# Fitting a minibinder to a cyanobacterial MliC family protein

The binder covered a patch of β-sheet and neighbouring loops on an MliC family protein from an unclassified Synechococcus. The 64-residue minibinder approached it with an N-terminal loop and two helices. All structures and binding effects described here were computed, not measured.

Target: MAASLKGRIPLTEAAPLRVELREQAHYRCRGGGEVRASYYSLNDDSLAFVRLILPGGSRQTLPNIVSGSGARYSDDASMVWWVKGDGAFAQTRGSDGSWETSLEDCRLKRP

Starting binder: MEEEEEFSAYTILRLLFIHIKQNPKAPSKRELKRAKELFKELSPEEREEVKKEYKWVIKEIKED

The two are predicted to dock like this:
């Protein structure tokens, strides 16, 4: 069972805002890299976002943005994490300003 | 477990603004109300940072 942090957003505790962890997932991508994803939402459902631990240990926090299919998370500047079913992929902004796939064919690991 | 992630009001507000910016429709009243509340929780330095980076969204919030 995942619990929200104990209101470590100090001033918002008076307005009972909480960040709630909804799901955690572990993916293995083509090439062997692994991604750990923690999916959060605010308790009033006004915002959903993901916290990623990427291969190499770097971290990204990306809000949900509109998508025609699946769930797409992006800071609209550096990275996209796109999830559909048990699959996912990541894109990063290339040197020419275009989005390029950086992790492909990421699949949920079975428990 | 990594159950001790903390998300500051500043971090949450930035995520919300990105979400609002990517929505082709006008932000909902709930989103605007939440943004105003989070903005009030920011330090003066954080408020200035948000104003610089999200100028157009701040204008929308004030006009509501």
């Amino acid at each position: 069972m995942a619990a929200s942090l104990k209101g470590r957003i100090p001033l918002t505790e008076a307005a009972p805002l909480r960040v709630e962890l909804r799901e955690q997932a572990h993916y293995r991508c083509r090439g062997g890299g692994e991604v750990r994803a923690s999916y959060y939402s605010l308790n009033d459902d006004s915002l959903a976002f993901v916290r990623l631990i990427l291969p190499g240990g770097s971290r990204q926090t990306l809000p949900n943005i509109v998508s025609g299919s699946g769930a797409r998370y992006s800071d609209d500047a550096s990275m996209v994490w796109w999830v559909k079913g048990d699959g996912a992929f990541a894109q990063t902004r290339g040197s020419d300003g275009s989005w390029e796939t950086s992790l492909e064919d990421c699949r949920l690991k079975r428990p | 477990m990594e159950e001790e992630e903390e998300f500051s009001a500043y971090t949450i507000l930035r995520l919300l603004f990105i979400h609002i910016k990517q929505n082709p429709k006008a932000p909902s009243k709930r989103e605007l109300k939440r943004a105003k509340e989070l903005f009030k929780e920011l330090s003066p330095e954080e408020r200035e940072e948000v104003k610089k980076e999200y100028k157009w969204v701040i204008k929308e919030i004030k006009e509501d």

The target's strands presented hydrophobic V19, Y40, L42, F49 and P63 alongside charged R51, while its loops supplied L47 and acidic D44, D75 and D76. Each mutant was compared with the working design, the best sequence so far, and was carried forward only where stated. Substitutions always refer to the binder.

## Mutant 1

In E3V/I18Y/Q22L/P24V, E3 had no steady contact, I18 lay against target P63 and D75, Q22 hydrogen-bonded to target D76, and P24 touched target V66. Computed binding went down. Y18 kept the same partners, but V24 lost contact and leucine could not supply the hydrogen bond, either of which may have mattered.

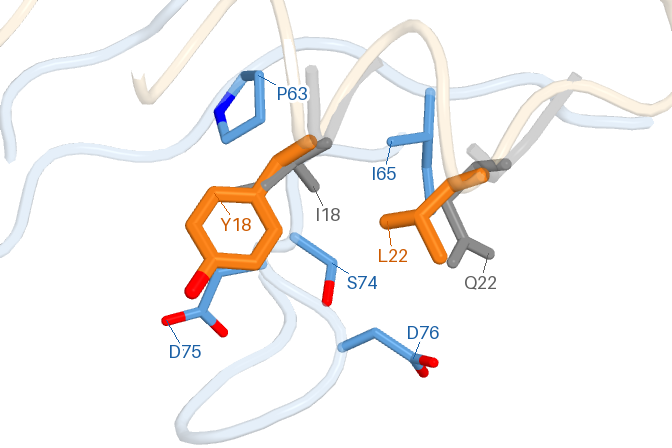
Q22L and I18Y near target P63, I65, D75 and D76, with old side chains gray, new ones orange and target residues blue. Here and below, any dashes link polar atoms that lie close in one sampled model; the text goes by what most predictions agree on, which may be fewer bonds.

## Mutant 2

E5L/E6M/I18T/E31F replaced E5, salt-bridged to target R51 and R59, and I18, resting on target P63 and D75. E6 was free, and E31 grazed target S46. The combination was predicted to be damaging. No reliable binding arrangement emerged, so the cause could not be traced.

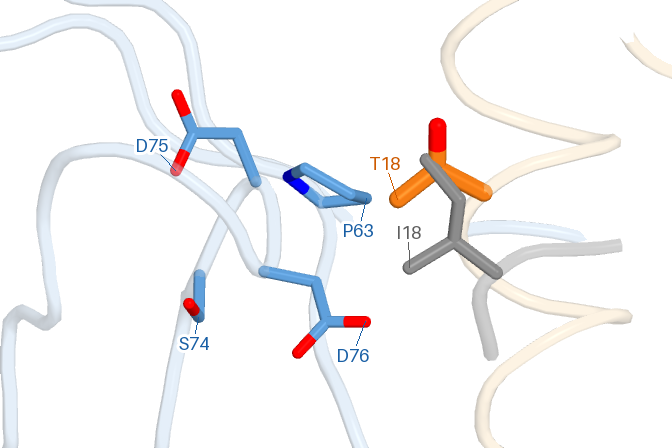
I18T near target P63, S74, D75 and D76.

## Mutant 3

E5H/A26P changed the same salt-bridging glutamate and a loop alanine without target contacts. Computed binding hardly changed. The binder shifted, H5 only brushed target Y40 and R51, and binder E2 lost its salt bridge to target R59, suggesting that these charge pairs were dispensable.

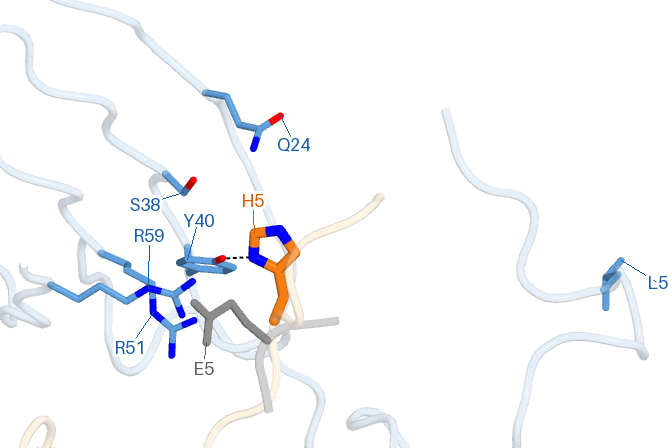
E5H near target Y40, R51 and R59.

## Mutant 4

Before E2N/H19K, E2 paired with target R59, while H19 touched target L47 and hydrogen-bonded to the backbone of target N64. Computed binding went up, and this became the working design. N2 made no steady contact. K19 stayed on L47 but bonded to the target's S46 backbone, perhaps helped by lysine's reach, and binder Q22 switched from target D76 to the S74 backbone.

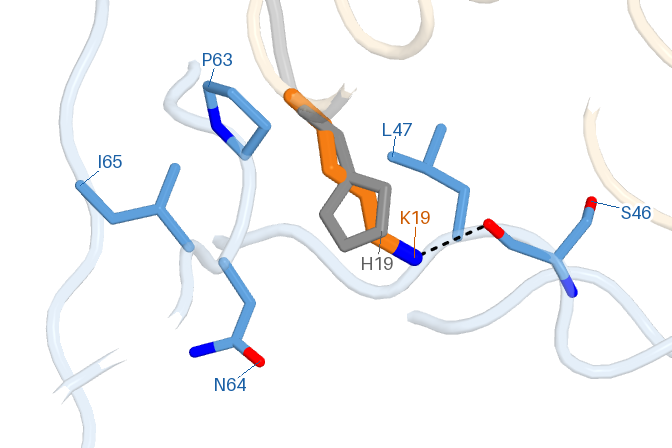
H19K near target S46, L47 and N64.

## Mutant 5

E5R/L15F altered E5, now only grazing target Y40, and L15, which sat on helix 1 against target L47, F49, T61, L62 and P63. The pair was predicted to be tolerated. R5 made no steady contact, while F15 kept all those partners but L62, so the patch apparently had room for a ring.

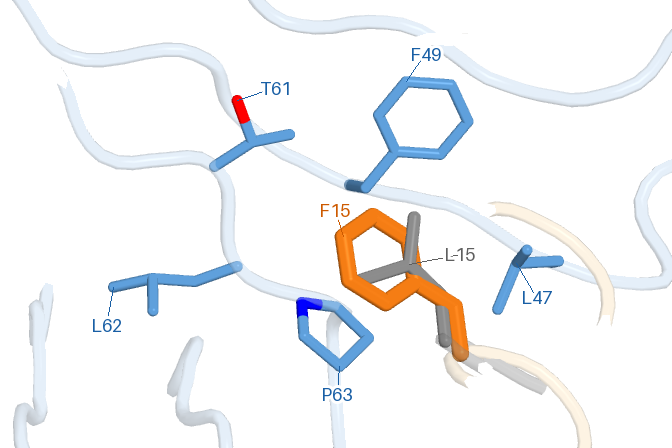
L15F among target L47, F49, T61, L62 and P63.

## Mutant 6

F7L/E31Y replaced a loop phenylalanine lying on target V19, Y40, F49 and R51, and the glutamate skirting target S46. Computed binding fell. Both new residues kept the old partners, but binder K19 and R30 lost their bonds to the target's S46 and D44 backbones, with K19 moving to N64. Disturbance around that target loop was a possible cause.

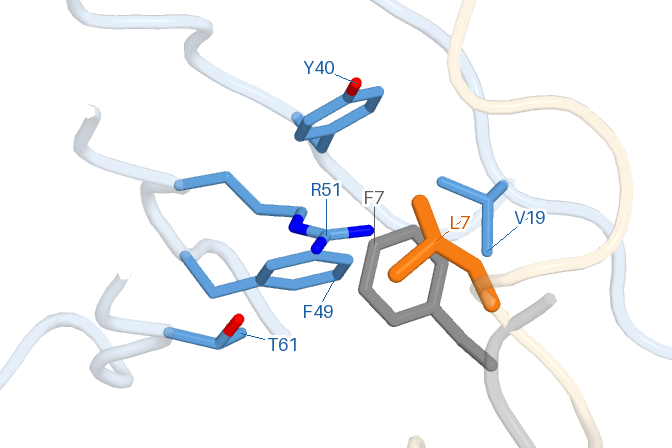
F7L near target V19, Y40, F49 and R51.

## Mutant 7

F7Y/E31D revisited both positions, adding a hydroxyl to the packed ring and shortening the acid near target S46. The prediction was that this would be damaging. The binder shifted and Y7 lost target R51, although D31 still brushed S46. Either substitution could have been responsible.

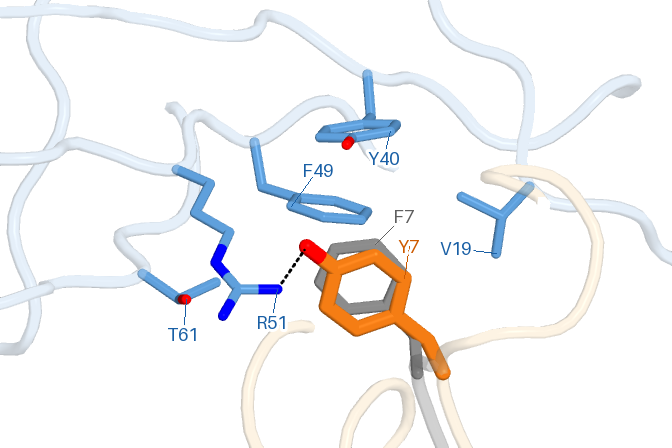
F7Y near target V19, Y40, F49 and R51.

## Mutant 8

F7Y/K21R paired the same ring substitution with one at K21, which had no steady partner. Computed binding stayed about level. Y7 again lost target R51, and R21 bonded to the target's D75 backbone. This pointed to E31D as the earlier liability, unless the new bond offset a cost of tyrosine.

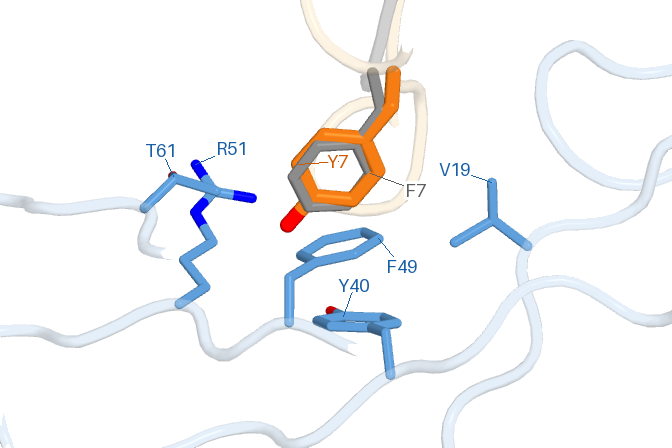
F7Y beside target V19, Y40, F49 and R51.

## Mutant 9

E3Y/L15M changed the unengaged E3 and the leucine on the target's L47, F49 and P63 patch. Computed binding went up sharply, making this the working design. Y3 merely brushed target V19, and M15 kept leucine's partners except target L62. Binder Q22 regained target D76, and binder R34 reached target S46. Flexible methionine may have seated the helix better, though neither substitution was tested alone.

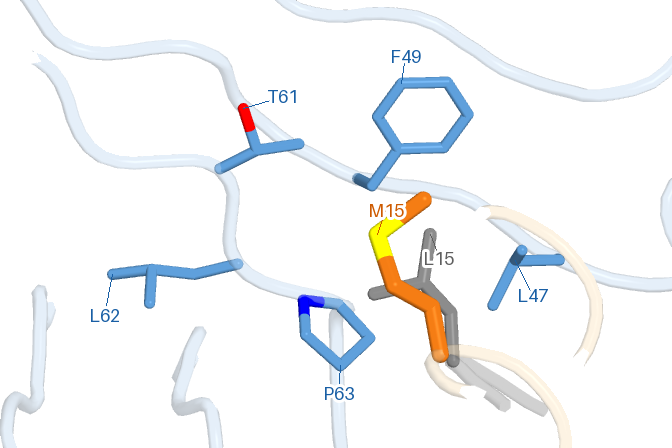
L15M among target L47, F49, T61, L62 and P63.

## Mutant 10

E31K/K33M involved helix 2, where E31 skimmed target S46 and K33 had no partner. The pair was predicted to be damaging. K31 packed against S46 and M33 stayed free, but the binder shifted, K19 traded the target's S46 backbone for N64, and binder R34 left target L42. The closer contact may have displaced more useful ones.

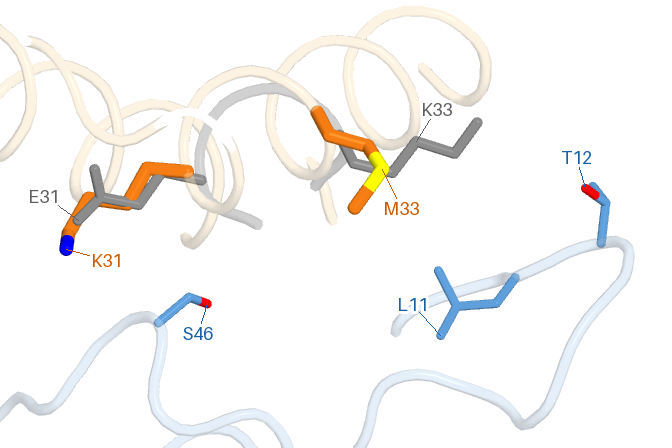
E31K and K33M with target L11, T12 and S46.

## Mutant 11

In Y3T/I12L/I18S/R30K, Y3 grazed target V19, I12 touched target L42, I18 covered target P63 and D75, and R30 bonded to the target's D44 backbone. Computed binding was little altered. In a shifted complex, T3 lost contact, S18 barely reached the target and K30 lacked the bond. L12 added target V19 and F49, possibly compensating.

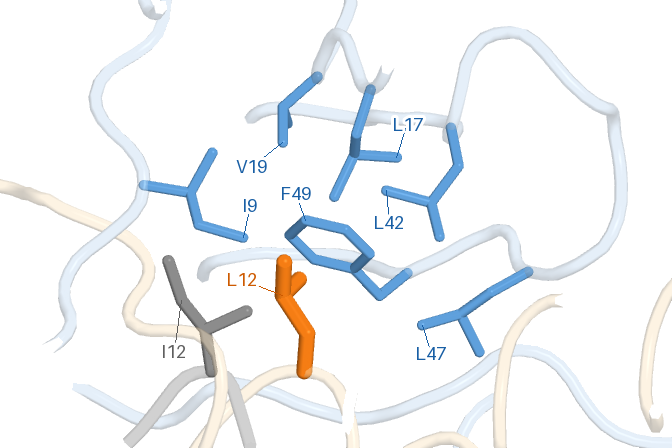
I12L near target V19, L42 and F49.

## Mutant 12

K19H/K33D replaced the lysine bonded to the target's S46 backbone, along with the unengaged K33. Computed binding went down. H19 returned to the target's N64 backbone, and D33 touched nothing steadily. This fitted a preference for lysine at 19, although extra negative charge near an acidic target loop could also have hurt.

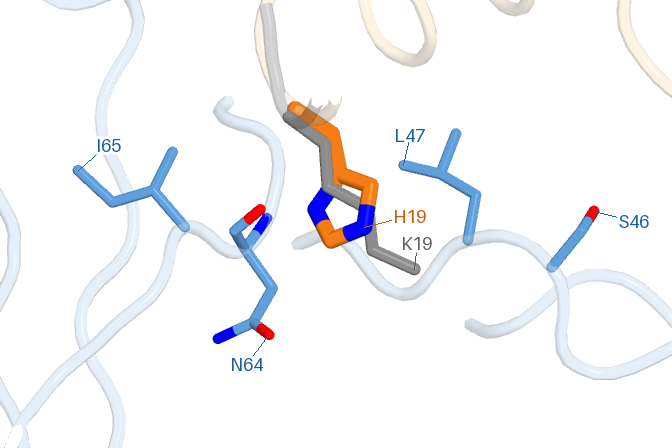
K19H near target S46, L47 and N64.

## Mutant 13

Y3M/K33Y exchanged the tyrosine grazing target V19 and the free lysine on helix 2. Both together were predicted to be tolerated. M3 made no steady contact and Y33 just reached target A14, suggesting that Y3 was not essential in this design.

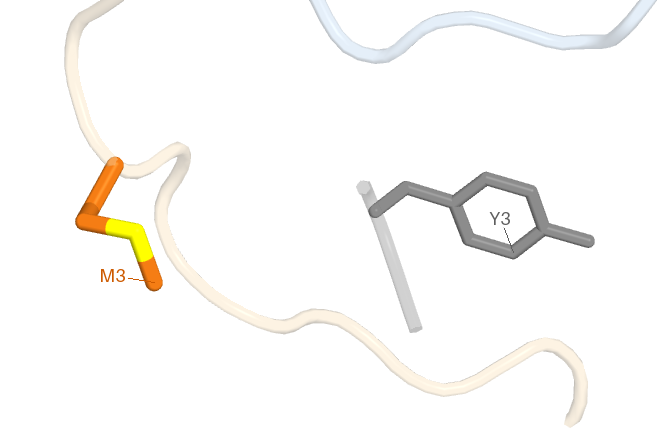
Y3M, with the old binder overlaid on the new pose and no target residue close enough to draw.

## Mutant 14

Y3R/E6L/P24L/K33T changed peripheral residues: Y3 and P24 brushed target V19 and V66, respectively, while E6 and K33 were free. Computed binding dropped steeply. None of the new residues made steady contact, the binder shifted, and its R34 left target L42. The contacts did not explain so large a loss, but removing proline may have loosened the loop between the helices.

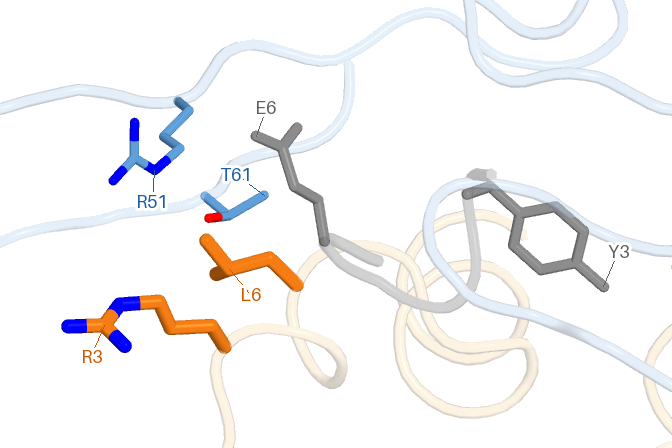
E6L and Y3R with target R51 and T61, the old binder overlaid on the new pose.

## Mutant 15

M15L/R30K altered the methionine on target L47, F49, T61 and P63 and the arginine on target D44 and S46. This was predicted to be severely damaging. Both replacements kept their partners, although binder R34 lost S46. Because R30K had been tolerated within mutant 11, M15L was the likelier cause, perhaps through a poorer fit of branched leucine.

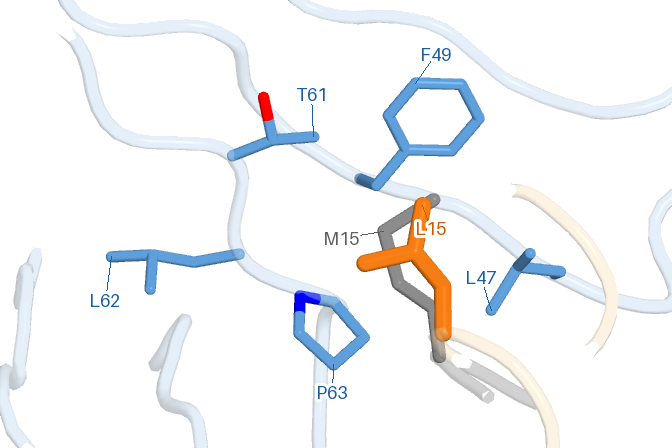
M15L among target L47, F49, T61, L62 and P63.

## Mutant 16

I12K/R30H replaced the isoleucine on target L42 and the arginine bonded to the target's D44 backbone. Computed binding declined. H30 preserved the bond and K12 touched target V19 and L42, but binder K19 and R34 lost packing. Placing a charge against hydrophobic side chains was plausibly costly.

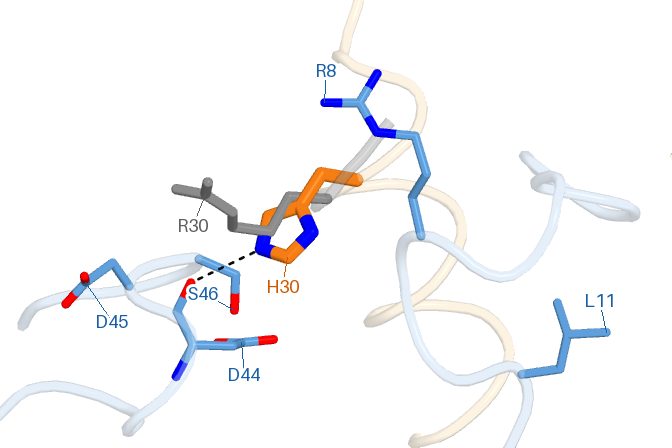
R30H near target D44, D45 and S46.

## Mutant 17

E6G/F7I/R30K/K33R changed the free E6 and K33, F7 on target V19, Y40 and F49, and R30 on target D44 and S46. The set was predicted to be advantageous and became the working design. G6 and R33 made no steady contact, K30 kept arginine's interactions, and I7 lay on target F49 and R51. Binder E4 now touched target Y40, and the binder's E5 backbone bonded to target R51. Glycine and a smaller neighbour may have let the loop settle closer.

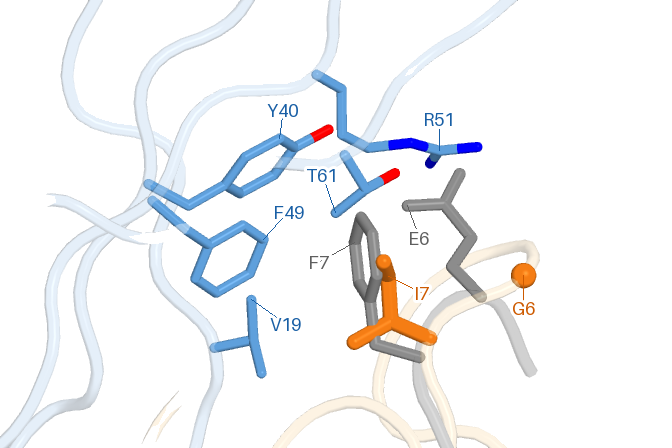
F7I and E6G near target V19, Y40, F49 and R51.

## Mutant 18

Before E4R/K30N, E4 rested on target V19 and Y40, and K30 bonded to the target's D44 backbone. Computed binding went down. R4 kept its packing and added a bond to the V19 backbone, but N30 barely reached the target, and binder R34 lost target L42 and S46. Asparagine was probably too short to hold this loop.

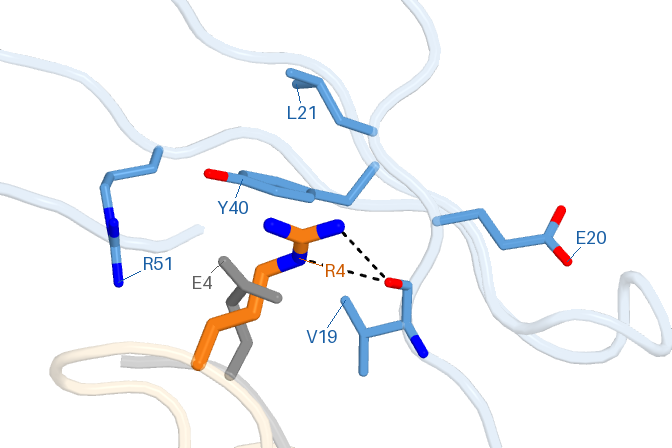
E4R near target V19, Y40 and R51.

## Mutant 19

Y3T/F39R replaced Y3, now packed on target L17 and V19, and F39, a helix 2 residue without target contacts. The pair was predicted to be damaging. Neither replacement engaged the target, and binder R34 again lost target L42 and S46. Lost tyrosine packing or a disturbed binder core could have been responsible.

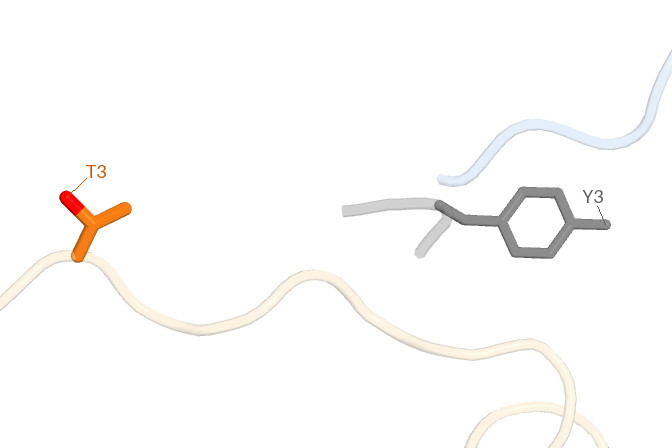
Y3T, with the old binder overlaid on the new pose and no target residue within drawing range.

## What the target wants

Mutant 17 was the best design, with a confidently modelled interface and computed binding far above that of the start.

Final binder: MNYEEGISAYTILRMLFIKIKQNPKAPSKKELRRAKELFKELSPEEREEVKKEYKWVIKEIKED

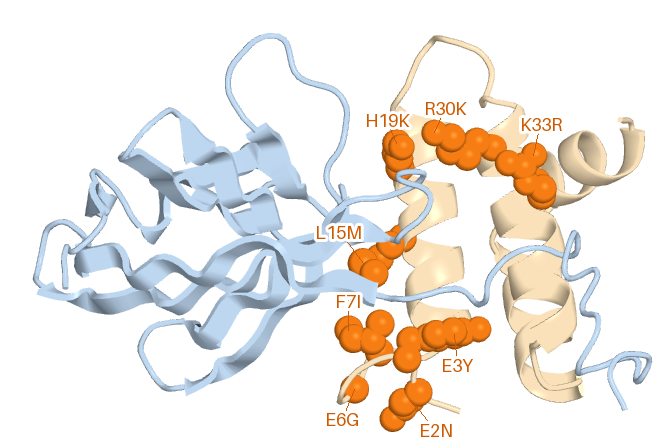
The final complex, with the target pale blue, the binder pale orange and side chains differing from the start as orange spheres.

Although substitutions always came in groups, the predictions favored a hydrophobic center. Methionine at binder position 15 covered target L47, F49, T61 and P63, flanked by nonpolar residues at 7, 12 and 18. In the final loop, binder Y3 and E4 extended the packing over target L17, V19 and Y40.

At the rim, the predictions favored long polar side chains: binder K19 for the target's S46 backbone, Q22 for target D76, lysine or arginine at 30 for the target's D44 backbone, and R34 for a salt bridge to D44. Salt bridges from the N-terminal loop appeared dispensable.

The binder changes to avoid were leucine at 15, histidine at 19, a charge at 12 and a short side chain at 30. Every mutant that replaced binder E31 or P24 also had lower computed binding, so even lightly touching residues deserved caution.